Side-chain substitutions in a nanobody directed at ribosomal protein eL31

The nanobody covers a surface of large ribosomal subunit protein eL31, from a Candidatus Aenigmatarchaeota archaeon, that is formed by two helices, a strand and the loop leading into that strand. Charged and polar side chains lie here among a few hydrophobic ones. A structure prediction model supplies every structure and every outcome described below; nothing is measured in an assay.

Target sequence: MVEANERIYTIPLRKAKKKPGNKRAKAAIKVINEFVERHMKAEIIKLDNPVNEYIWERGAHKIPSKVKVKVTKHENTAKVILFQK

Starting nanobody sequence: QVQLVESGGGSVQAGGSLRLSCAASGYTHDIKMMGWFRQAPGKEREGVAALRTYSDKTYYADSVKGRFTVSLDNAKNTVYLQMNSLKPEDTALYYCAAARAVTLRWDEEKFYSYWGQGTQVTVSA

Computed backbone of the complex, before any changes:
């Protein structure tokens, strides 16, 4: 039996939506990275490209209210994959 | 795909200052960290300074703390290295690098996916 460190999270982006409009997408990426770093105790966080695209797809000012991701951890690396697109 | 273009290298006397620039172009949303590495003749390339592009966190090698400052201009997608109180030991080829991941191991080359061509800094006694 292999204990896979895999989690599905719905990460709220409310803190990012409160930022000035042109800074919201960057704030969302920061929220996602910090959430994963904290919850997975990972030293290395890799956001799969579709996560970046989901956050940025409507420009810097228009972001979703939440993002659902699957996070897999191998050794100290957490890979974050979009789970709702 | 990201391209990194360095500038600002040159020759200076000890005690002087230089400011290096590294402009990033392409899909820069992918960049999570940017930093500076250097390689002196006969030595391995070493990390100098780095920052997280989506936060305020910066990192410095002990040998440059208090003398060098790394900063980011988000509007221009440009990272800077302000080098003050330069010493002959700072003579090296300086490389700009960018990572697609966030890591506490900011000074390990293997985490950086994009590299500039390098710019020479020479500090004479």
């Amino acid at each position: 039996m292999v204990e896979a460190n895999e989690r599905i999270y719905t990460i709220p982006l409310r803190k990012a939506k409160k930022k000035p409009g042109n800074k919201r997408a960057k704030a969302a990426i920061k929220v996602i990275n910090e959430f994963v770093e904290r919850h997975m105790k990972a030293e290395i966080i890799k956001l799969d490209n579709p996560v970046n695209e989901y956050i940025w797809e409507r420009g810097a000012h228009k972001i979703p209210s939440k993002v659902k991701v699957k996070v897999t951890k191998h050794e100290n690396t957490a890979k974050v994959i979009l789970f709702q697109k | 795909q990201v391209q990194l273009v360095e500038s600002g290298g040159g020759s200076v006397q000890a005690g002087g200052s230089l400011r290096l620039s590294c402009a990033a172009s392409g899909y820069t949303h992918d960049i999570k960290m940017m930093g500076w590495f250097r390689q002196a003749p006969g030595k391995e390339r070493e990390g100098v300074a780095a920052l997280r592009t989506y936060s305020d966190k910066t990192y410095y090698a002990d040998s440059v703390k208090g003398r060098f400052t790394v900063s980011l201009d988000n509007a221009k997608n440009t990272v800077y290295l302000q080098m003050n109180s330069l010493k002959p030991e700072d003579t090296a080829l300086y490389y700009c690098a960018a990572a697609r991941a966030v890591t506490l191991r900011w000074d390990e080359e293997k985490f950086y996916s994009y590299w500039g061509q390098g710019t020479q800094v020479t500090v004479s006694a």

Residues are numbered sequentially along each chain, without an antibody numbering scheme. On the target, one helix presents Lys26, Ile29, Lys30, Asn33 and Glu37, and the other Asn49, Asn52, Glu53 and Trp56. Ala42 and Glu43 lie in the loop, followed by the strand from Ile44 to Leu47. The binder's CDR1 and CDR2 mainly meet the helices, while CDR3 runs along the loop and strand. Each design is compared with the reference, meaning the best design so far, initially the starting nanobody. Substitutions are always in the binder.

The first design carries Val102Thr in CDR3, where the valine makes a backbone-to-backbone hydrogen bond with target Ile45. It ranks higher and becomes the reference. Threonine keeps that bond and adds one to target Asn33, while binder Tyr54 trades contact with target Lys26 for Asn33. Threonine has nearly the shape of valine, so the gain probably comes from offering a hydroxyl to the asparagine without disturbing the fit.

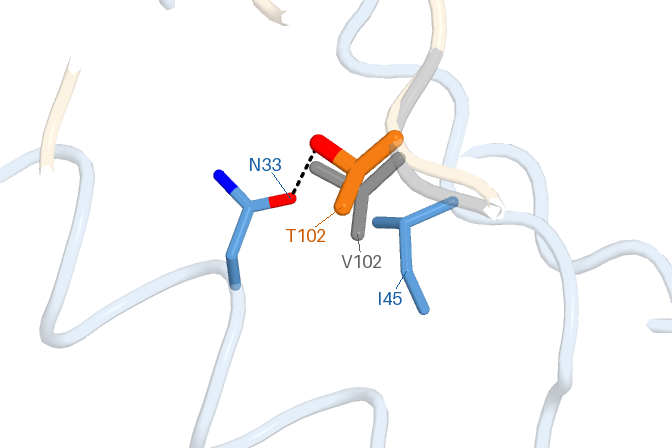
Val102Thr beside target Asn33 and Ile45, with the old side chain in gray, the new one in orange and target residues in blue. Each close-up shows one of several predicted models, with close polar atoms joined by dashes; a bond that most other predictions lack is treated as absent in the text.

Thr102Ile + Phe111Lys replaces that threonine together with a CDR3 phenylalanine that rests against target Ile44. The pair is computed to be strongly unfavorable, and the model cannot place the binder reliably. Isoleucine is larger and lacks the hydroxyl, and lysine brings a charge to a hydrophobic contact; either could be responsible.

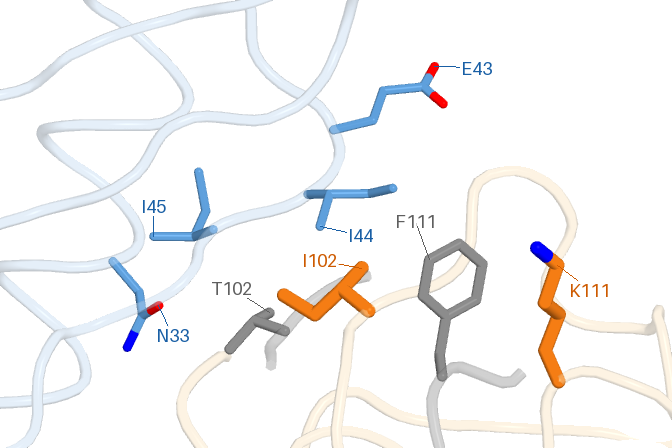
Thr102Ile + Phe111Lys with target Asn33, Glu43, Ile44 and Ile45.

In Thr103Asp, the CDR3 residue being replaced only grazes target Glu43 and Ile44. This design ranks far lower, again without a dependable binding position. A carboxylate close to Glu43 may be repelled, and aspartate is also less suited than threonine to an extended backbone.

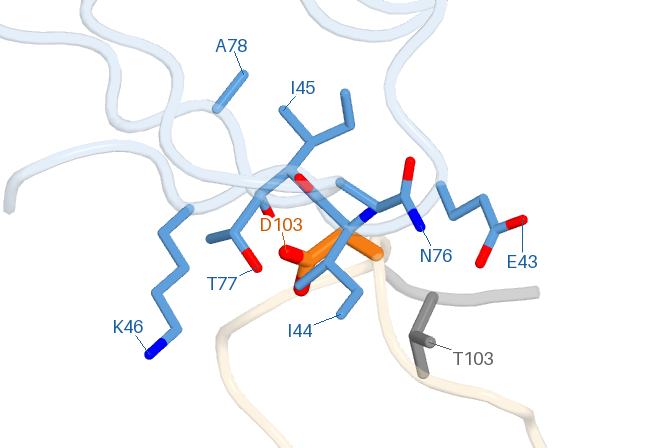
Thr103Asp, laid onto the earlier design's pose, with target Glu43 to Lys46 and Asn76 to Ala78.

Thr102Ser removes a methyl group from the residue that hydrogen-bonds to target Asn33 and the Ile45 backbone. The substitution is expected to hurt severely, and the placement of the binder becomes uncertain. A hydroxyl alone seems insufficient; the branch shared by valine and threonine may fill space or hold CDR3 in a strand-like shape.

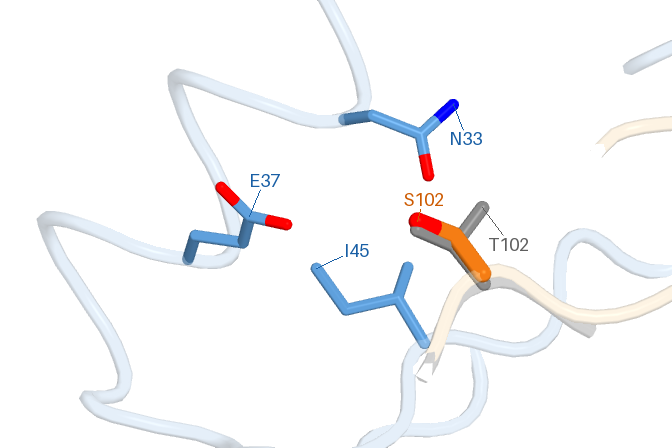
Thr102Ser with target Asn33, Glu37 and Ile45.

Thr102Ala takes both hydroxyl and branch from the same position, between target Asn33 and Ile45. It ranks far below the reference and yields no trustworthy complex. Together with valine and serine, this result suggests that a compact branched side chain is the basic requirement and the hydroxyl a refinement. Thr102 stays.

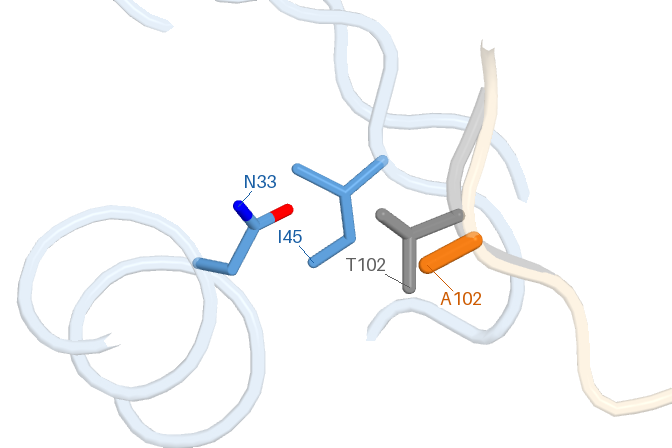
Thr102Ala with target Asn33 and Ile45.

Ile31Val + Leu104Arg combines a CDR1 position that has no steady target contact with a CDR3 leucine that lies against target Glu43 and bonds to it backbone to backbone. The combination is computed to be favorable, and both substitutions enter the reference. Val31 still makes no steady contact. Arg104 lacks the leucine's backbone bond and only brushes target Glu37 and Glu43, but binder Thr103 gains a hydrogen bond to the Glu43 backbone. A positive charge plausibly suits these glutamates, although neither substitution is tested alone.

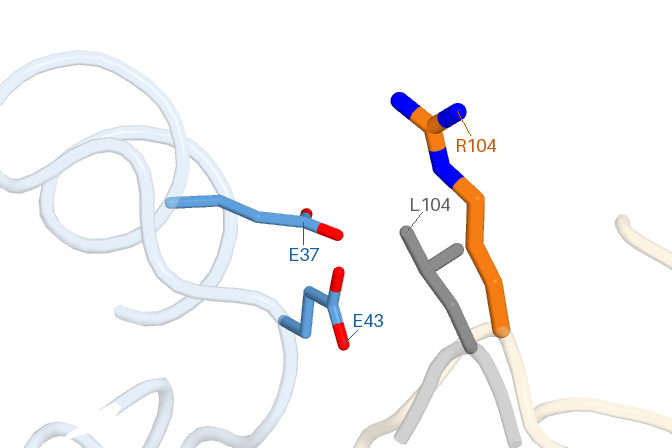
Leu104Arg with target Glu37 and Glu43.

Asp30Ser alters a CDR1 residue in marginal contact with target Asn52. The ranking is essentially unchanged, so the aspartate is kept. Serine just reaches target Asn49 and Asn52, and neither short side chain appears to contribute much.

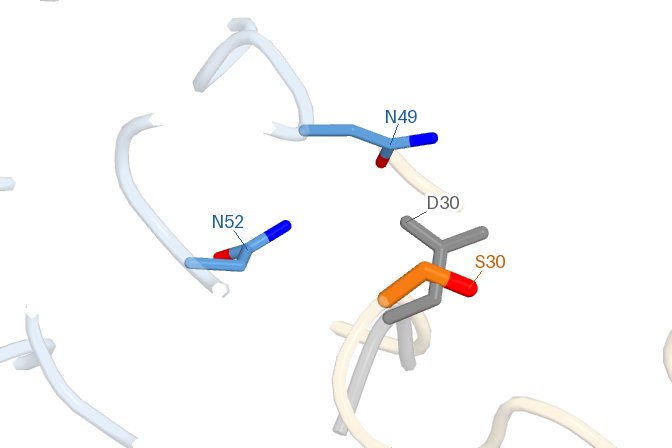
Asp30Ser with target Asn49 and Asn52.

In CDR2, Ser55Tyr enlarges a residue that sits against target Lys30. The design ranks much lower. Tyrosine still touches Lys30, so the contacts do not explain the decline, though the ring may be hard to accommodate so close to the helix.

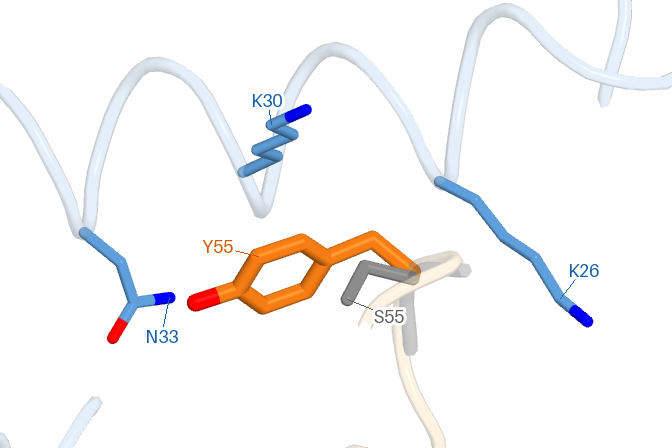
Ser55Tyr, with the old binder laid onto the new pose, beside target Lys26, Lys30 and Asn33.

Phe111Tyr adds a hydroxyl to the ring that covers target Ile44. Its computed effect is neutral, and the reference retains phenylalanine. Tyrosine makes the same contact, which suggests that the ring does the work and the hydroxyl is merely tolerated.

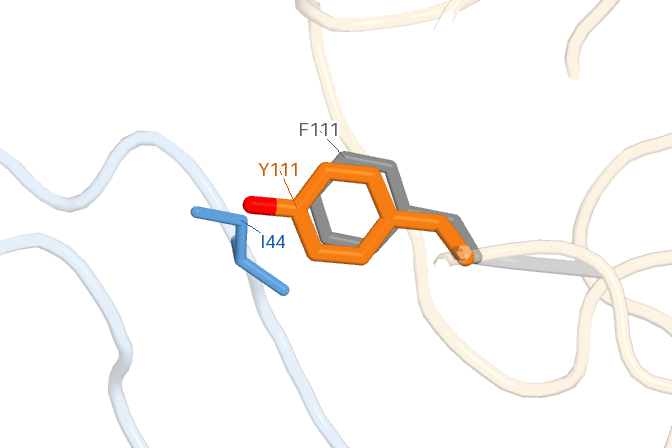
Phe111Tyr with target Ile44.

Tyr54Val + Ala101Thr changes a CDR2 tyrosine, which at this stage lies over target Ile29 and Lys30, and a CDR3 alanine touching target Lys46. Together they are expected to hurt greatly, and the model settles on no reliable arrangement. Valine may be too short to cover the helix as the ring does, but an effect of Thr101 cannot be excluded.

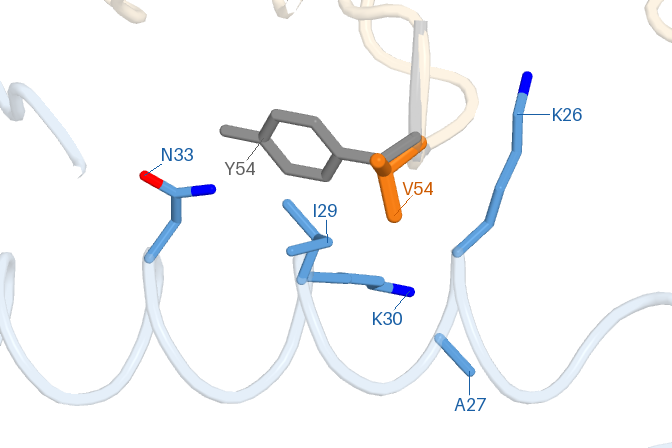
Tyr54Val, laid onto the earlier design's pose, with target Lys26, Ala27, Ile29, Lys30 and Asn33.

Tyr54Arg changes only the tyrosine over target Ile29 and Lys30. This is computed to be highly unfavorable, with the binder's position left in doubt. Arginine would bring positive charge near target Lys26 and Lys30, and, like valine, it lacks the aromatic face that this stretch of helix seems to prefer.

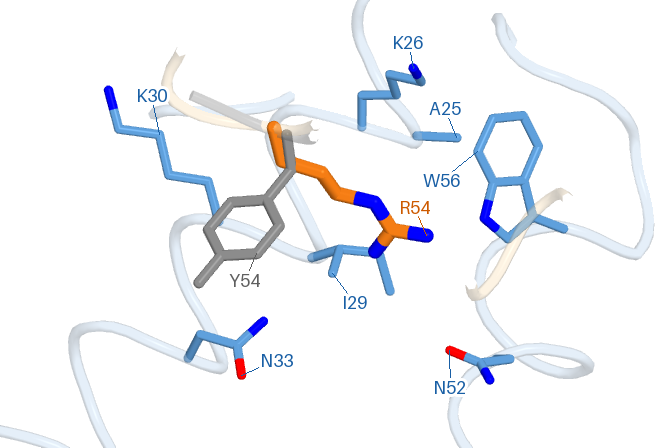
Tyr54Arg, laid onto the earlier design's pose, with target Ala25, Lys26, Ile29, Lys30, Asn33, Asn52 and Trp56.

His29Phe + Arg105Asn replaces a CDR1 histidine resting on target Trp56 and a CDR3 arginine that forms a salt bridge with target Glu43. The design ranks far lower. Phenylalanine preserves the tryptophan contact, whereas asparagine hardly reaches Glu43. The lost salt bridge is the more visible cause, but the two effects cannot be separated.

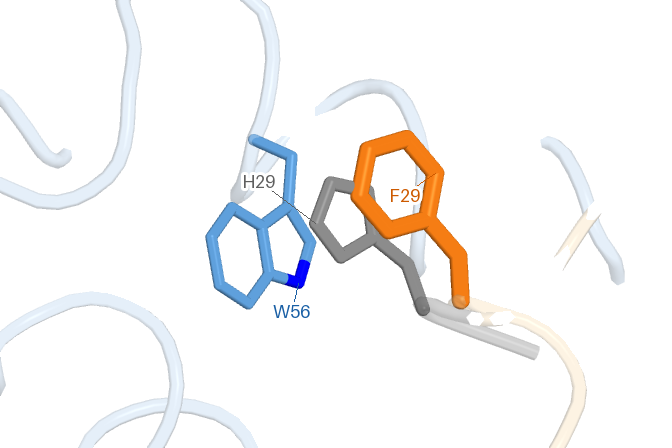
His29Phe with target Trp56.

Lys32Tyr concerns a CDR1 lysine that lies along target Ile29 and Leu47 and hydrogen-bonds to Asn52. The substitution is expected to help and is carried forward. Tyrosine keeps these contacts, and new hydrogen bonds appear from binder Tyr27 to target Asn52 and from binder Tyr54 to target Trp56. A rigid, uncharged ring probably suits the hydrophobic pair better than lysine does, while still presenting a polar tip.

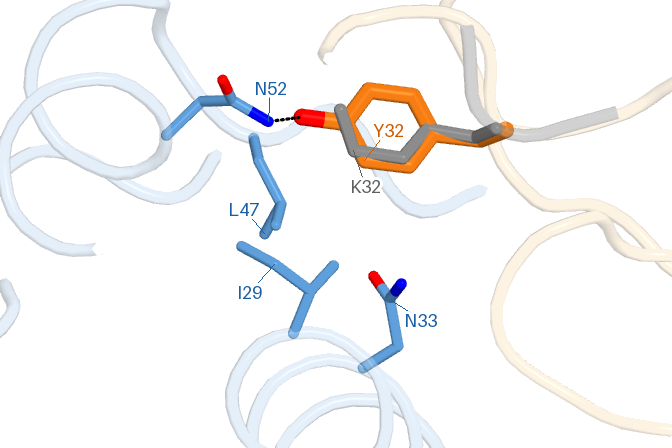
Lys32Tyr with target Ile29, Asn33, Leu47 and Asn52.

With Asp30Tyr, the position at issue is the CDR1 aspartate that now lightly touches target Asn49 and Asn52. The design ranks higher and becomes the new reference. The ring lies against target Asn49, Asn52 and Glu53, and the tyrosine hydrogen-bonds to Glu53, although the bond from binder Tyr27 to Asn52 disappears. Since removing the charge with serine made no difference earlier, the gain likely comes from reaching and covering the helix.

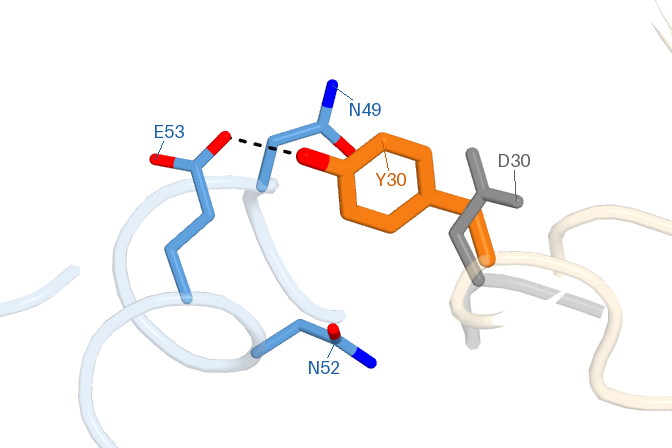
Asp30Tyr with target Asn49, Asn52 and Glu53.

Arg104His replaces an arginine that, in the current reference, forms salt bridges with target Glu37 and Glu43, lies against Glu43 and hydrogen-bonds to the Ala42 backbone. The design ranks about level, and arginine is retained. Histidine keeps only the packing against Glu43, so those polar contacts appear dispensable, perhaps because exposed salt bridges compete with water.

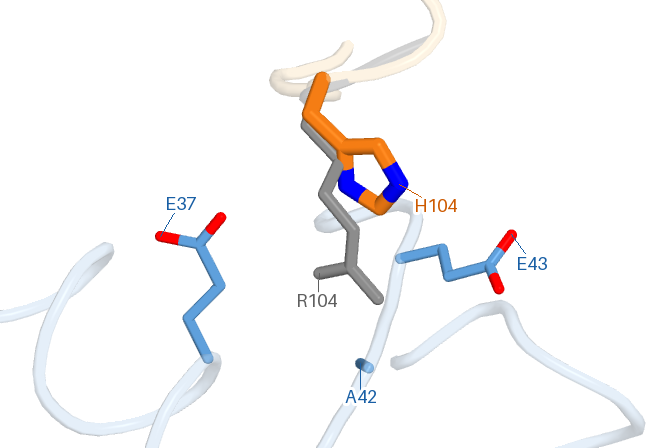
Arg104His with target Glu37, Ala42 and Glu43.

Ser55Ala + Ala101Gln alters the residues touching target Lys30 and Lys46, respectively. The computed result is no appreciable change, and neither substitution is adopted. Alanine stays against Lys30, glutamine reaches Ile44 as well as Lys46, and binder Arg104 gains a backbone bond with target Glu43. Meanwhile, binder Thr102 loses its packing against Asn33, and Arg105 its packing and salt bridge with Glu43. Gains and losses may cancel.

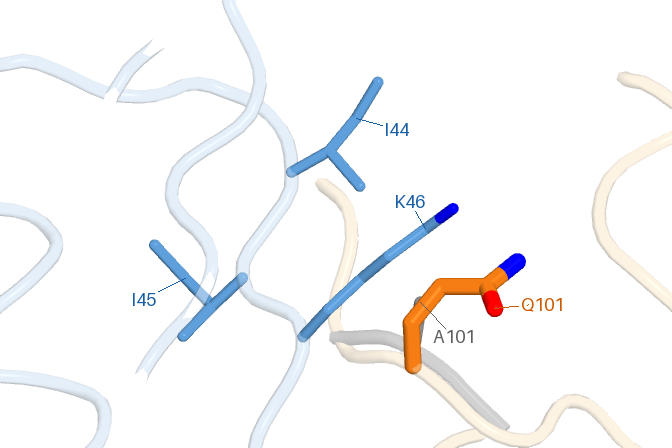
Ala101Gln with target Ile44, Ile45 and Lys46.

Tyr30Arg + Tyr32His exchanges the tyrosine covering target Asn49, Asn52 and Glu53 and the one that meets Ile29, Leu47 and Asn52. The pair is computed to be very unfavorable. Arg30 only skims the asparagines and makes no salt bridge with Glu53. His32 hydrogen-bonds to Asn33 and Asn52 and touches Leu47, but no longer Ile29, and the backbone of binder His29 loses its bond to Asn52. Poorer packing at either position could account for the decline.

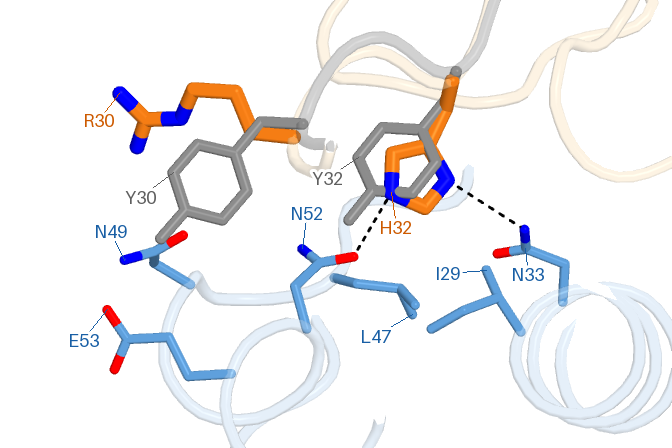
Tyr30Arg + Tyr32His with target Ile29, Asn33, Leu47, Asn49, Asn52 and Glu53.

Ser55Tyr is now applied to the reference containing Tyr30 and Tyr32, where the serine still abuts target Lys30. It ranks lower, though by less than before. The Lys30 contact persists, but binder Thr102 and Arg104 lose their packing against target Asn33 and Glu43. The bulky ring may shift the binder enough to loosen CDR3.

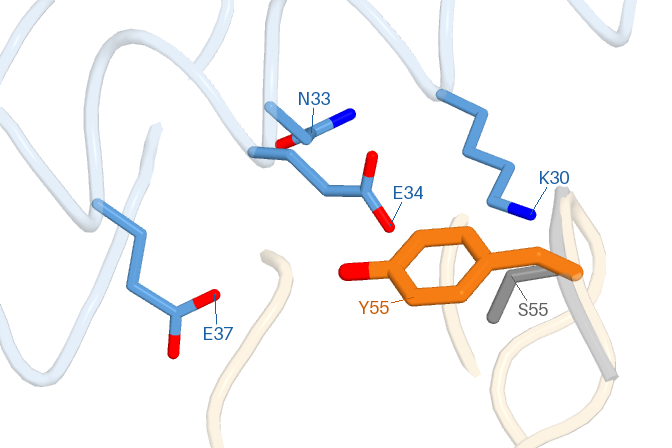
Ser55Tyr with target Lys30, Asn33, Glu34 and Glu37.

Tyr32Phe removes only the hydroxyl from the residue that touches target Ile29 and Leu47 and hydrogen-bonds to Asn52. It is expected to hurt substantially, and tyrosine stays. Phenylalanine keeps the hydrophobic contacts but loses the hydrogen bond. Lysine, tyrosine and histidine all make that bond, so the site appears to need a polar partner for Asn52 as well as packing.

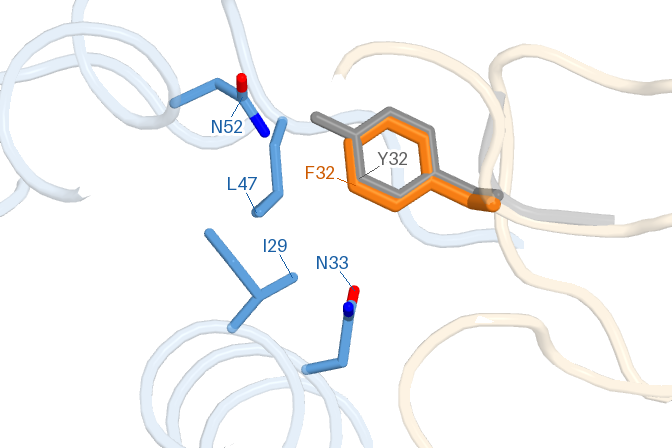
Tyr32Phe with target Ile29, Asn33, Leu47 and Asn52.

The best design overall carries Asp30Tyr + Ile31Val + Lys32Tyr + Val102Thr + Leu104Arg. It ranks far higher than the starting nanobody, and its interface is predicted with confidence.

Final nanobody sequence: QVQLVESGGGSVQAGGSLRLSCAASGYTHYVYMMGWFRQAPGKEREGVAALRTYSDKTYYADSVKGRFTVSLDNAKNTVYLQMNSLKPEDTALYYCAAARATTRRWDEEKFYSYWGQGTQVTVSA

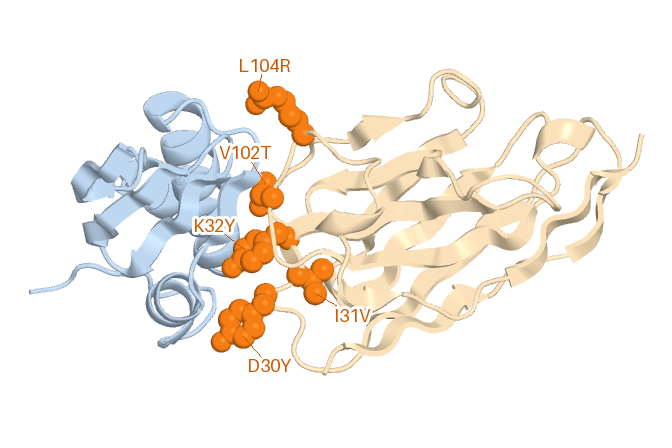
The whole final complex, with the target in pale blue, the binder in pale orange and side chains that differ from the start as orange spheres.

Against the helices of this target, the predictions favor aromatic side chains with polar tips. Binder Tyr32 covers target Ile29 and Leu47 while bonding to Asn52, Tyr30 reaches Asn49, Asn52 and Glu53, and Tyr54 spans Lys26, Ile29 and Trp56. Binder position 55, next to target Lys30, is best kept small. His29 against target Trp56, Arg52 paired with target Glu37 and framework Asn74 at target Lys26 persist from the start, though none is tested alone.

Along the strand, the predictions favor threonine at binder position 102, compact and branched, pairing with the target Ile45 backbone and bonding to Asn33. Thr103 bonds to the target Glu43 backbone, and either phenylalanine or tyrosine at 111 covers Ile44. Arginines at 104 and 105 complement the nearby glutamates, but histidine serves about as well at 104, and the Arg105 salt bridge is lost in one design without a net penalty. The predictions argue against serine or alanine at 102, aspartate at 103, arginine at 54, tyrosine at 55, and a ring at 32 that offers target Asn52 no hydrogen bond.